# Reshaping a nanobody against a Megasphaera cupin domain-containing protein

Target, a cupin domain-containing protein from Megasphaera (possibly one domain of it): MLVIPIGITLLLGQFVHNTYLLAALAAALPAPPSPSKVSAMLKHTKGAVFPVGTYNAGNVHHFTGDSYVAPLSQGKVPVADVTFVNGAHTYWHVHHGTSQTLLAVSGKGYYQIAGQAPQVLLPGQSVTIPKGIRHWHGAAPGQMFQHIAVMEPVQGAWTEWFIPVDEQLFQSLS

Starting nanobody (VHH): DVQLVESGGGLVQPGGSLRLSCAASESNFFRYTWAWYRQGPGEQRELVAVIDVLWSTKYADSVKGRFTISRDNAKNMVYLLMSNLRPEDTAVYYCNREDSEPWGQGTQVTVSS

This is the structural model for those sequences.
């Protein structure tokens, strides 16, 4: 099981209950594929393949499905790629104080700004989500998707997470 | 051989502000998620704030809206800006790579009531 309790105080206060729940979920849910298997799966998609990195354990409660993060920059601009497996996607969220640019590199994805229709992201396409704008993004249903994320380097910026994407809406995407 | 040096603590009045700093001797600093923890008198160490490699952040409910975590990859620094401090924020504050050895000595924050 790649679910890692990150020492969140809420988890510690409910550790006994969360331990039983996590064990039950682990028994009911398949383990996330290894990064090397994910990389192999990406080679069957359209586009380039960037490093898959490591399982996104720190965000399992903010994403639907399995995702992976590879940091790409050690400079002043935060740059990483994110790989979404088999329709994985983020919950609704807001980047306060900073903007996020998504550069689609392989597979097929979507993003959606609150109040607008979902928009497809294919390799070679990009979008900038302005600061303070509620949105989600990830792979199309049943698809693989990898994008590069570039964040405006703003000190004091923070992320607010909301609810999962409506399942009926998500499954209606092609 | 990671060394963590926390600083910026001190004695403040309720409602005051402090900015904590963490200097990390870590050649792969940019590859890690960084966090601040605190340990109050007679309490267990608790997570306060987290910042990942894309500067996405999470906060304990008790500090949300009052504390801001940030990082500077060029300087290998993690910061915690604390505002509207309360007596219950009194603790030793530590930075860390998601609850792993080694720990620094921490920096004491005391909010007088």
């Amino acid at each position: 099981m790649l679910v890692i309790p990150i020492g969140i105080t809420l988890l510690l206060g409910q550790f006994v209950h969360n331990t039983y729940l996590l064990a039950a979920l682990a028994a009911a849910l398949p383990a996330p594929p290894s990064p090397s298997k994910v990389s192999a799966m990406l080679k069957h998609t359209k586009g380039a393949v960037f490093p898959v990195g490591t399982y996104n354990a720190g965000n399992v409660h903010h994403f639907t499905g399995d995702s992976y993060v590879a940091p790409l920059s050690q400079g002043k601009v935060p740059v990483a790629d994110v790989t979404f497996v088999n329709g994985a996607h983020t919950y609704w969220h807001v980047h306060h104080g900073t903007s996020q640019t998504l550069l689609a590199v392989s597979g097929k994805g979507y993003y959606q700004i609150a109040g607008q229709a979902p928009q497809v992201l294919l390799p070679g396409q990009s979008v900038t989500i302005p600061k303070g704008i509620r949105h989600w993004h990830g792979a199309a249903p049943g698809q693989m998707f990898q994008h590069i994320a570039v964040m405006e380097p703003v000190q004091g910026a923070w992320t607010e997470w909301f609810i999962p994407v409506d399942e009926q809406l998500f499954q209606s995407l092609s | 051989d990671v060394q963590l040096v926390e600083s910026g603590g001190g004695l403040v009045q309720p409602g005051g502000s402090l900015r904590l700093s963490c200097a990390a001797s870590e050649s792969n600093f940019f590859r890690y998620t960084w966090a601040w923890y605190r340990q109050g008198p007679g309490e267990q160490r608790e997570l306060v704030a987290v910042i990942d490699v894309l500067w996405s952040t999470k906060y304990a409910d008790s500090v949300k809206g009052r504390f801001t975590i940030s990082r500077d990859n060029a300087k290998n620094m993690v910061y915690l800006l604390m505002s509207n401090l309360r007596p219950e924020d009194t603790a030793v504050y530590y930075c860390n790579r998601e609850d792993s050895e080694p720990w620094g000595q921490g920096t004491q924050v005391t909010v007088s009531s």

The site spans target strand residues such as V69, P71, V79, A80, A149 and M151, with nearby loops carrying G58, H62, Q74 and P78, and the stretch from G156 to W161. The starting nanobody engages it mainly through CDR1 and CDR2. Numbering is sequential along each chain, not an antibody scheme. All structures and binding effects here are computed, not measured.

## Candidate 1: D52L/L54F/T57F/E98Y

These substitutions, three in CDR2 and one in CDR3, come out behind the starting design in the prediction. Binder L54 originally nestles among target P78, V79, A80, A149 and M151, T57 grazes target A157 and W158, and D52 and E98 have no lasting contacts. The variant cannot be placed reliably. Added bulk may crowd CDR2, but no single change can be blamed.

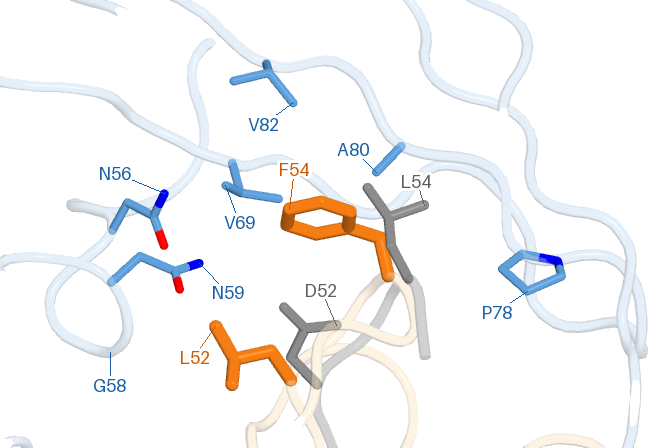
L54F and D52L near target V69, P78 and A80, with old side chains in gray, new ones in orange and target residues in blue. These views use one predicted model apiece and draw its polar contacts as dashes; the description keeps to bonds found in a majority of the models.

## Candidate 2: F30R

F30R in CDR1 is computed to be unfavorable. The phenylalanine rests against target P71, S73 and Q74, whereas the arginine variant has no dependable binding mode. Plausibly, the flat ring helps seat this version of the loop.

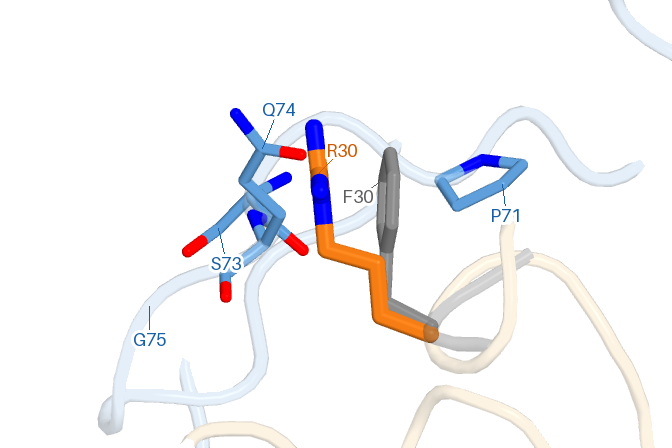
F30R overlaid on the earlier design's pose, beside target P71, S73 and Q74.

## Candidate 3: S56M

S56M in CDR2 comes out ahead in the prediction and becomes the current lead. Serine hydrogen-bonds to target T159; methionine instead reaches across target H95, T98, A157, W158 and T159. The pose shifts, binder T57 gains a backbone hydrogen bond with target A157, and binder L54 loses touch with target A149. A long, flexible, nonpolar side chain seems to fill space that serine leaves empty.

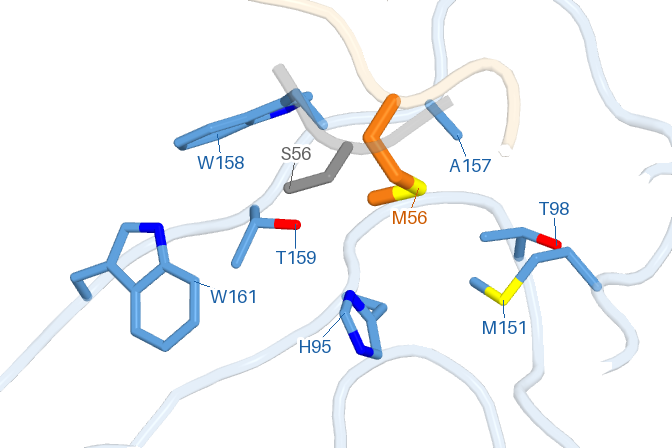
S56M among target H95, T98, A157, W158 and T159.

## Candidate 4: F30I

With F30I, the design falls behind the current lead in the prediction. The ring's contacts with target P71, S73 and Q74 give way to an uncertain pose. Isoleucine is hydrophobic too, so shape probably matters here as well as greasiness.

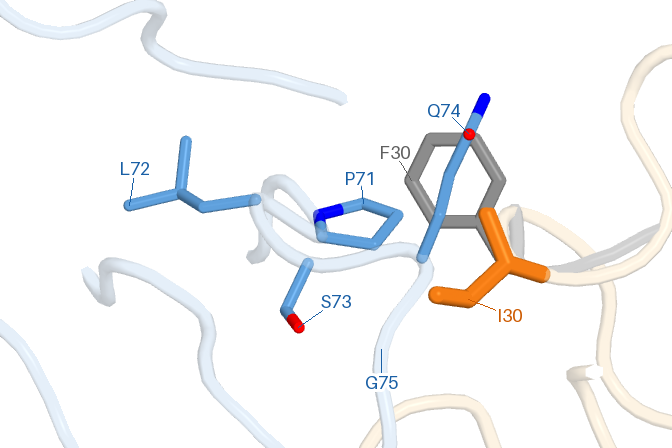
F30I superimposed on the earlier design's pose, near target P71, S73 and Q74.

## Candidate 5: T57G

T57G in CDR2 is computed to be favorable and is carried forward. Threonine already hydrogen-bonds to the backbone of target A157. Glycine pairs main chain to main chain with both target A157 and T159, and binder Y59 settles against target W158. Removing the branched side chain likely lets the two backbones align more closely.

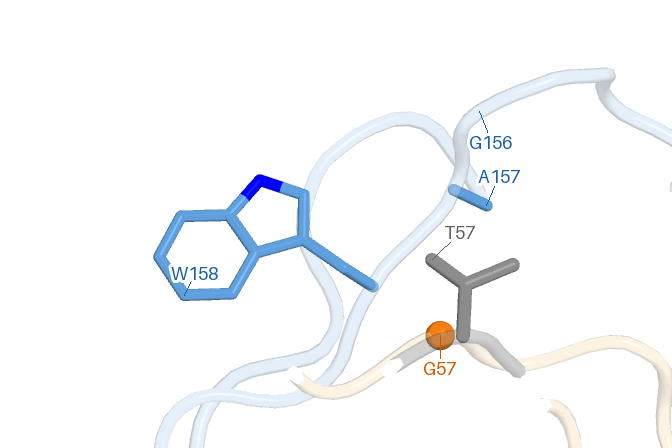
T57G alongside target G156, A157 and W158.

## Candidate 6: L54I

The prediction puts L54I behind the current lead. Isoleucine keeps contact with target P78 and M151 but loses V79 and A80. The two side chains are the same size, so branching closer to the backbone probably fits this hydrophobic pocket less well.

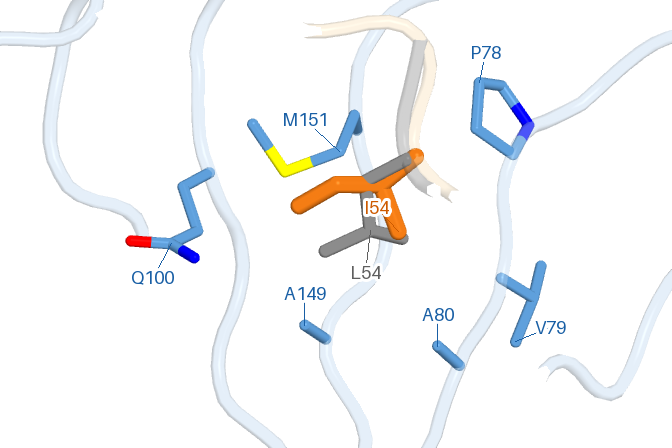
L54I among target P78, V79, A80 and M151.

## Candidate 7: K58E

K58E in CDR2 comes out ahead in the prediction, giving a new current lead. By this stage the lysine only skims target G58, H62 and W161. Glutamate lies against target H62 and hydrogen-bonds to it. A carboxylate is a natural acceptor for a histidine NH, which may explain the gain.

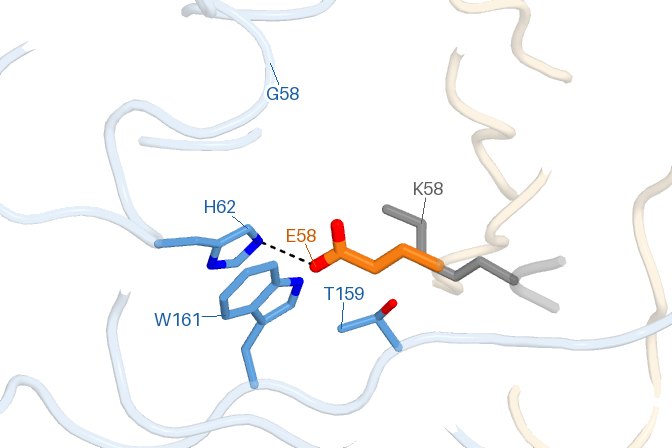
K58E near target G58, H62 and W161.

## Candidate 8: L54I/G57E/E58D/E98R

This combination is computed to be strongly unfavorable. The pose moves, and binder I54 retains only target M151. Binder E57 hydrogen-bonds to target Q155 and G156 and still pairs with A157, but the T159 pairing disappears. The shorter binder D58 loses target H62, while R98 merely brushes target H17 rather than G58.

Binder Y59 and K64 also leave target W158. New contacts from framework T68 and I69 to target Q155 apparently cannot compensate, though the damage cannot be divided among the substitutions.

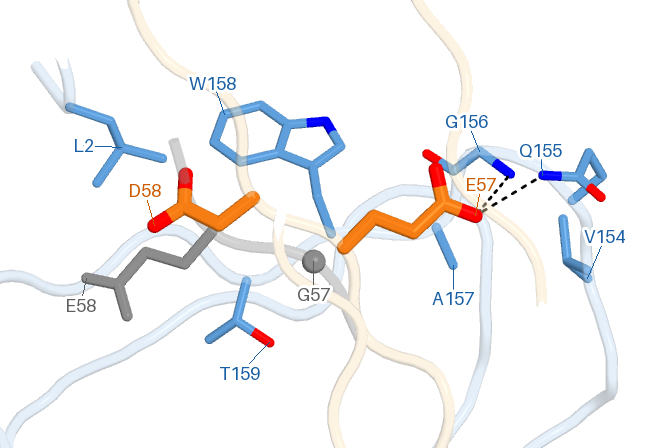
G57E and E58D near target Q155, G156, A157, W158 and T159.

## Candidate 9: R31V

R31V in CDR1 is computed to be roughly neutral, so the current lead stays. Both side chains touch target P71, suggesting that this contact needs neither arginine's charge nor its length.

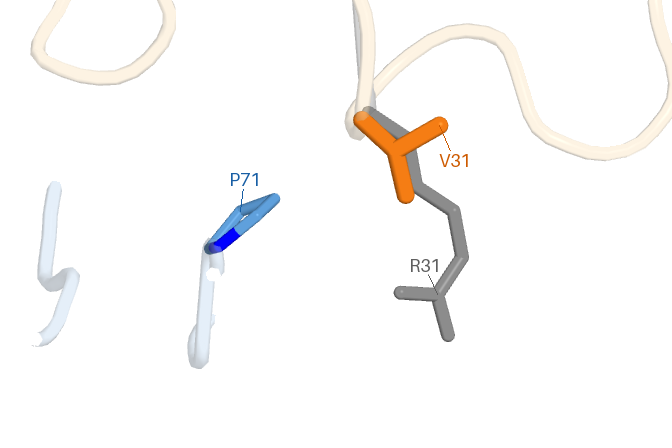
R31V next to target P71.

## Candidate 10: L54I

Tried on the lead that now carries E58, L54I comes out far behind in the prediction. Isoleucine touches target P78, A80 and M151 but misses V79, and the pose shifts. This again points to a pocket suited to leucine's shape, although the contacts alone do not explain the larger penalty.

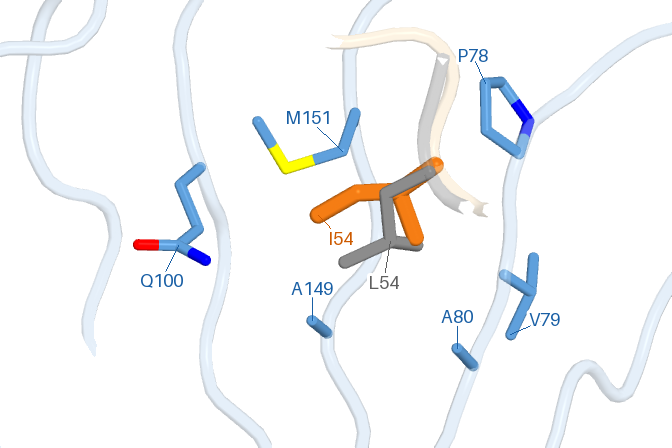
L54I with target P78, V79, A80 and M151.

## Candidate 11: E98Y

E98Y in CDR3 comes out about level in the prediction and is not kept. Tyrosine rests against target G58, which glutamate hardly reaches, but that extra contact brings no clear computed benefit.

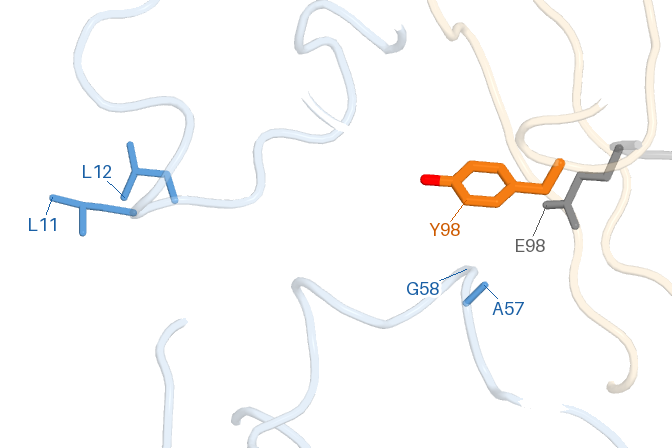
E98Y near target A57 and G58.

## Candidate 12: F30R/R31G/T33S/E98Y

Together, these CDR1 and CDR3 substitutions are computed to be favorable, and all enter the current lead. Binder R30 preserves phenylalanine's contacts with target P71 and Q74 and adds a hydrogen bond to the target S73 backbone. Binder G31 gives up target P71 and bonds through its own backbone to target T54. Binder position 33 still makes no steady contact, while Y98 covers target A57 and G58.

Elsewhere, binder Y32 gains target T54, V53 gains target V69, and W55 gains target V77. On earlier designs, F30R alone was unfavorable and E98Y alone neutral, so context matters. Glycine may let CDR1 rearrange to accommodate arginine, but no candidate isolates that effect.

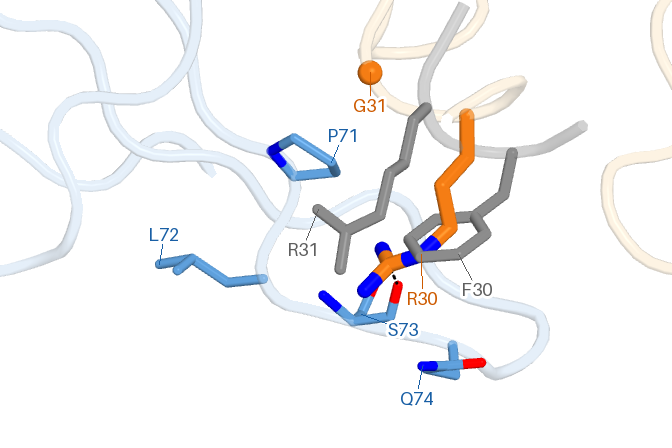
F30R and R31G beside target P71, S73 and Q74.

## Candidate 13: Y32L

Y32L in CDR1 leaves the prediction essentially unchanged, and tyrosine stays. Leucine makes only glancing contact with target T54, where the ring sat more fully, so that side-chain contact appears to contribute little.

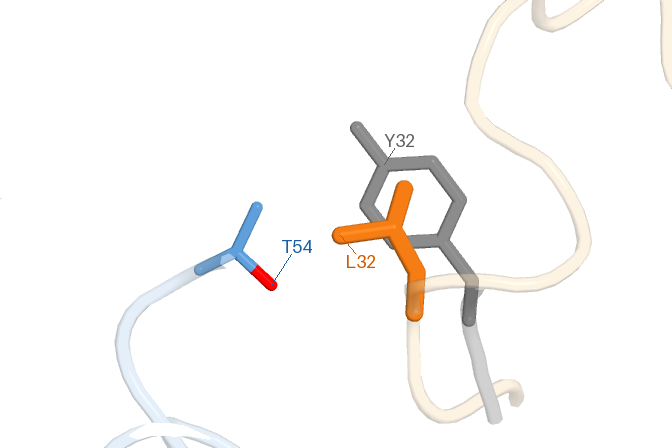
Y32L next to target T54.

## Candidate 14: V53A/L54V/G57Y/Y98W

This set comes out well behind in the prediction, with no trustworthy pose. It shrinks binder V53, which meets target V69 and P71, and L54, which fills the hydrophobic pocket. It also puts a ring at binder position 57, where the backbones pair, and enlarges the one facing target A57 and G58. An underfilled pocket and a crowded backbone are both plausible causes.

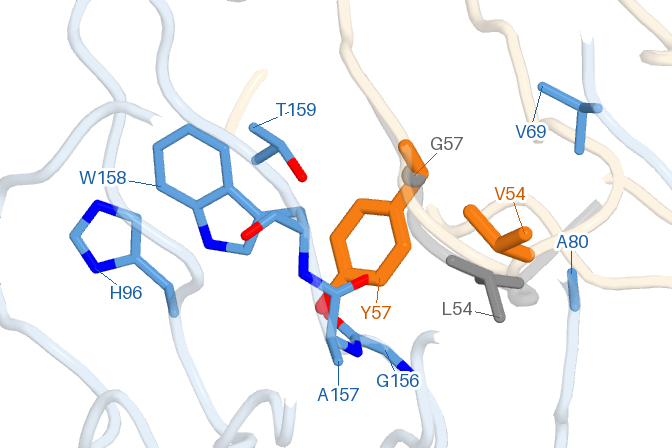
L54V and G57Y laid over the earlier design's pose, near target V69, A80, A157 and T159.

## Candidate 15: Y59R

Y59R in CDR2 is computed to be markedly unfavorable. Arginine still touches target W158, but binder G57 loses its backbone bond with target A157, and binder W55 loses target V77. Tyrosine's rigid ring may hold CDR2 in position in a way that flexible arginine cannot.

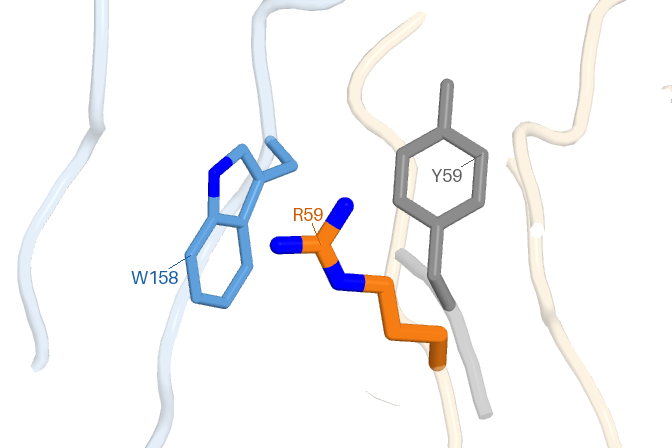
Y59R against target W158.

## The final design and what the target wants

The best design overall is candidate 12, which carries F30R/R31G/T33S/S56M/T57G/K58E/E98Y. It comes out far ahead of the start in the prediction, with a confidently modelled interface.

Final nanobody: DVQLVESGGGLVQPGGSLRLSCAASESNFRGYSWAWYRQGPGEQRELVAVIDVLWMGEYADSVKGRFTISRDNAKNMVYLLMSNLRPEDTAVYYCNRYDSEPWGQGTQVTVSS

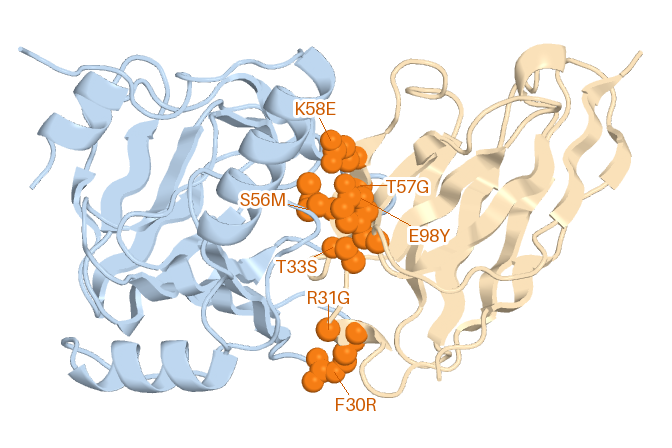
The whole final complex, with the target in pale blue, the binder in pale orange and side chains that differ from the start as orange spheres.

The predictions favor an interface carried by CDR2. Binder position 54 wants leucine in the pocket formed by target P78, V79, A80, A149 and M151, flanked by binder V53 and W55. Binder 56 favors a long nonpolar side chain such as methionine, reaching toward target H95 and W158. Glycine at binder 57 suits backbone pairing with target A157 and T159, glutamate at 58 reaches target H62, and tyrosine at 59 lies against target W158.

In CDR1, the predictions favor either the original F30 or R30 together with its accompanying substitutions, facing target P71 and Q74. Binder positions 31, 32 and 98 tolerate the single swaps tried. They argue against isoleucine at binder 54, arginine at 59, and arginine or isoleucine at 30 in the original loop. Larger side chains at 57 also look risky, though those were tried only in combination.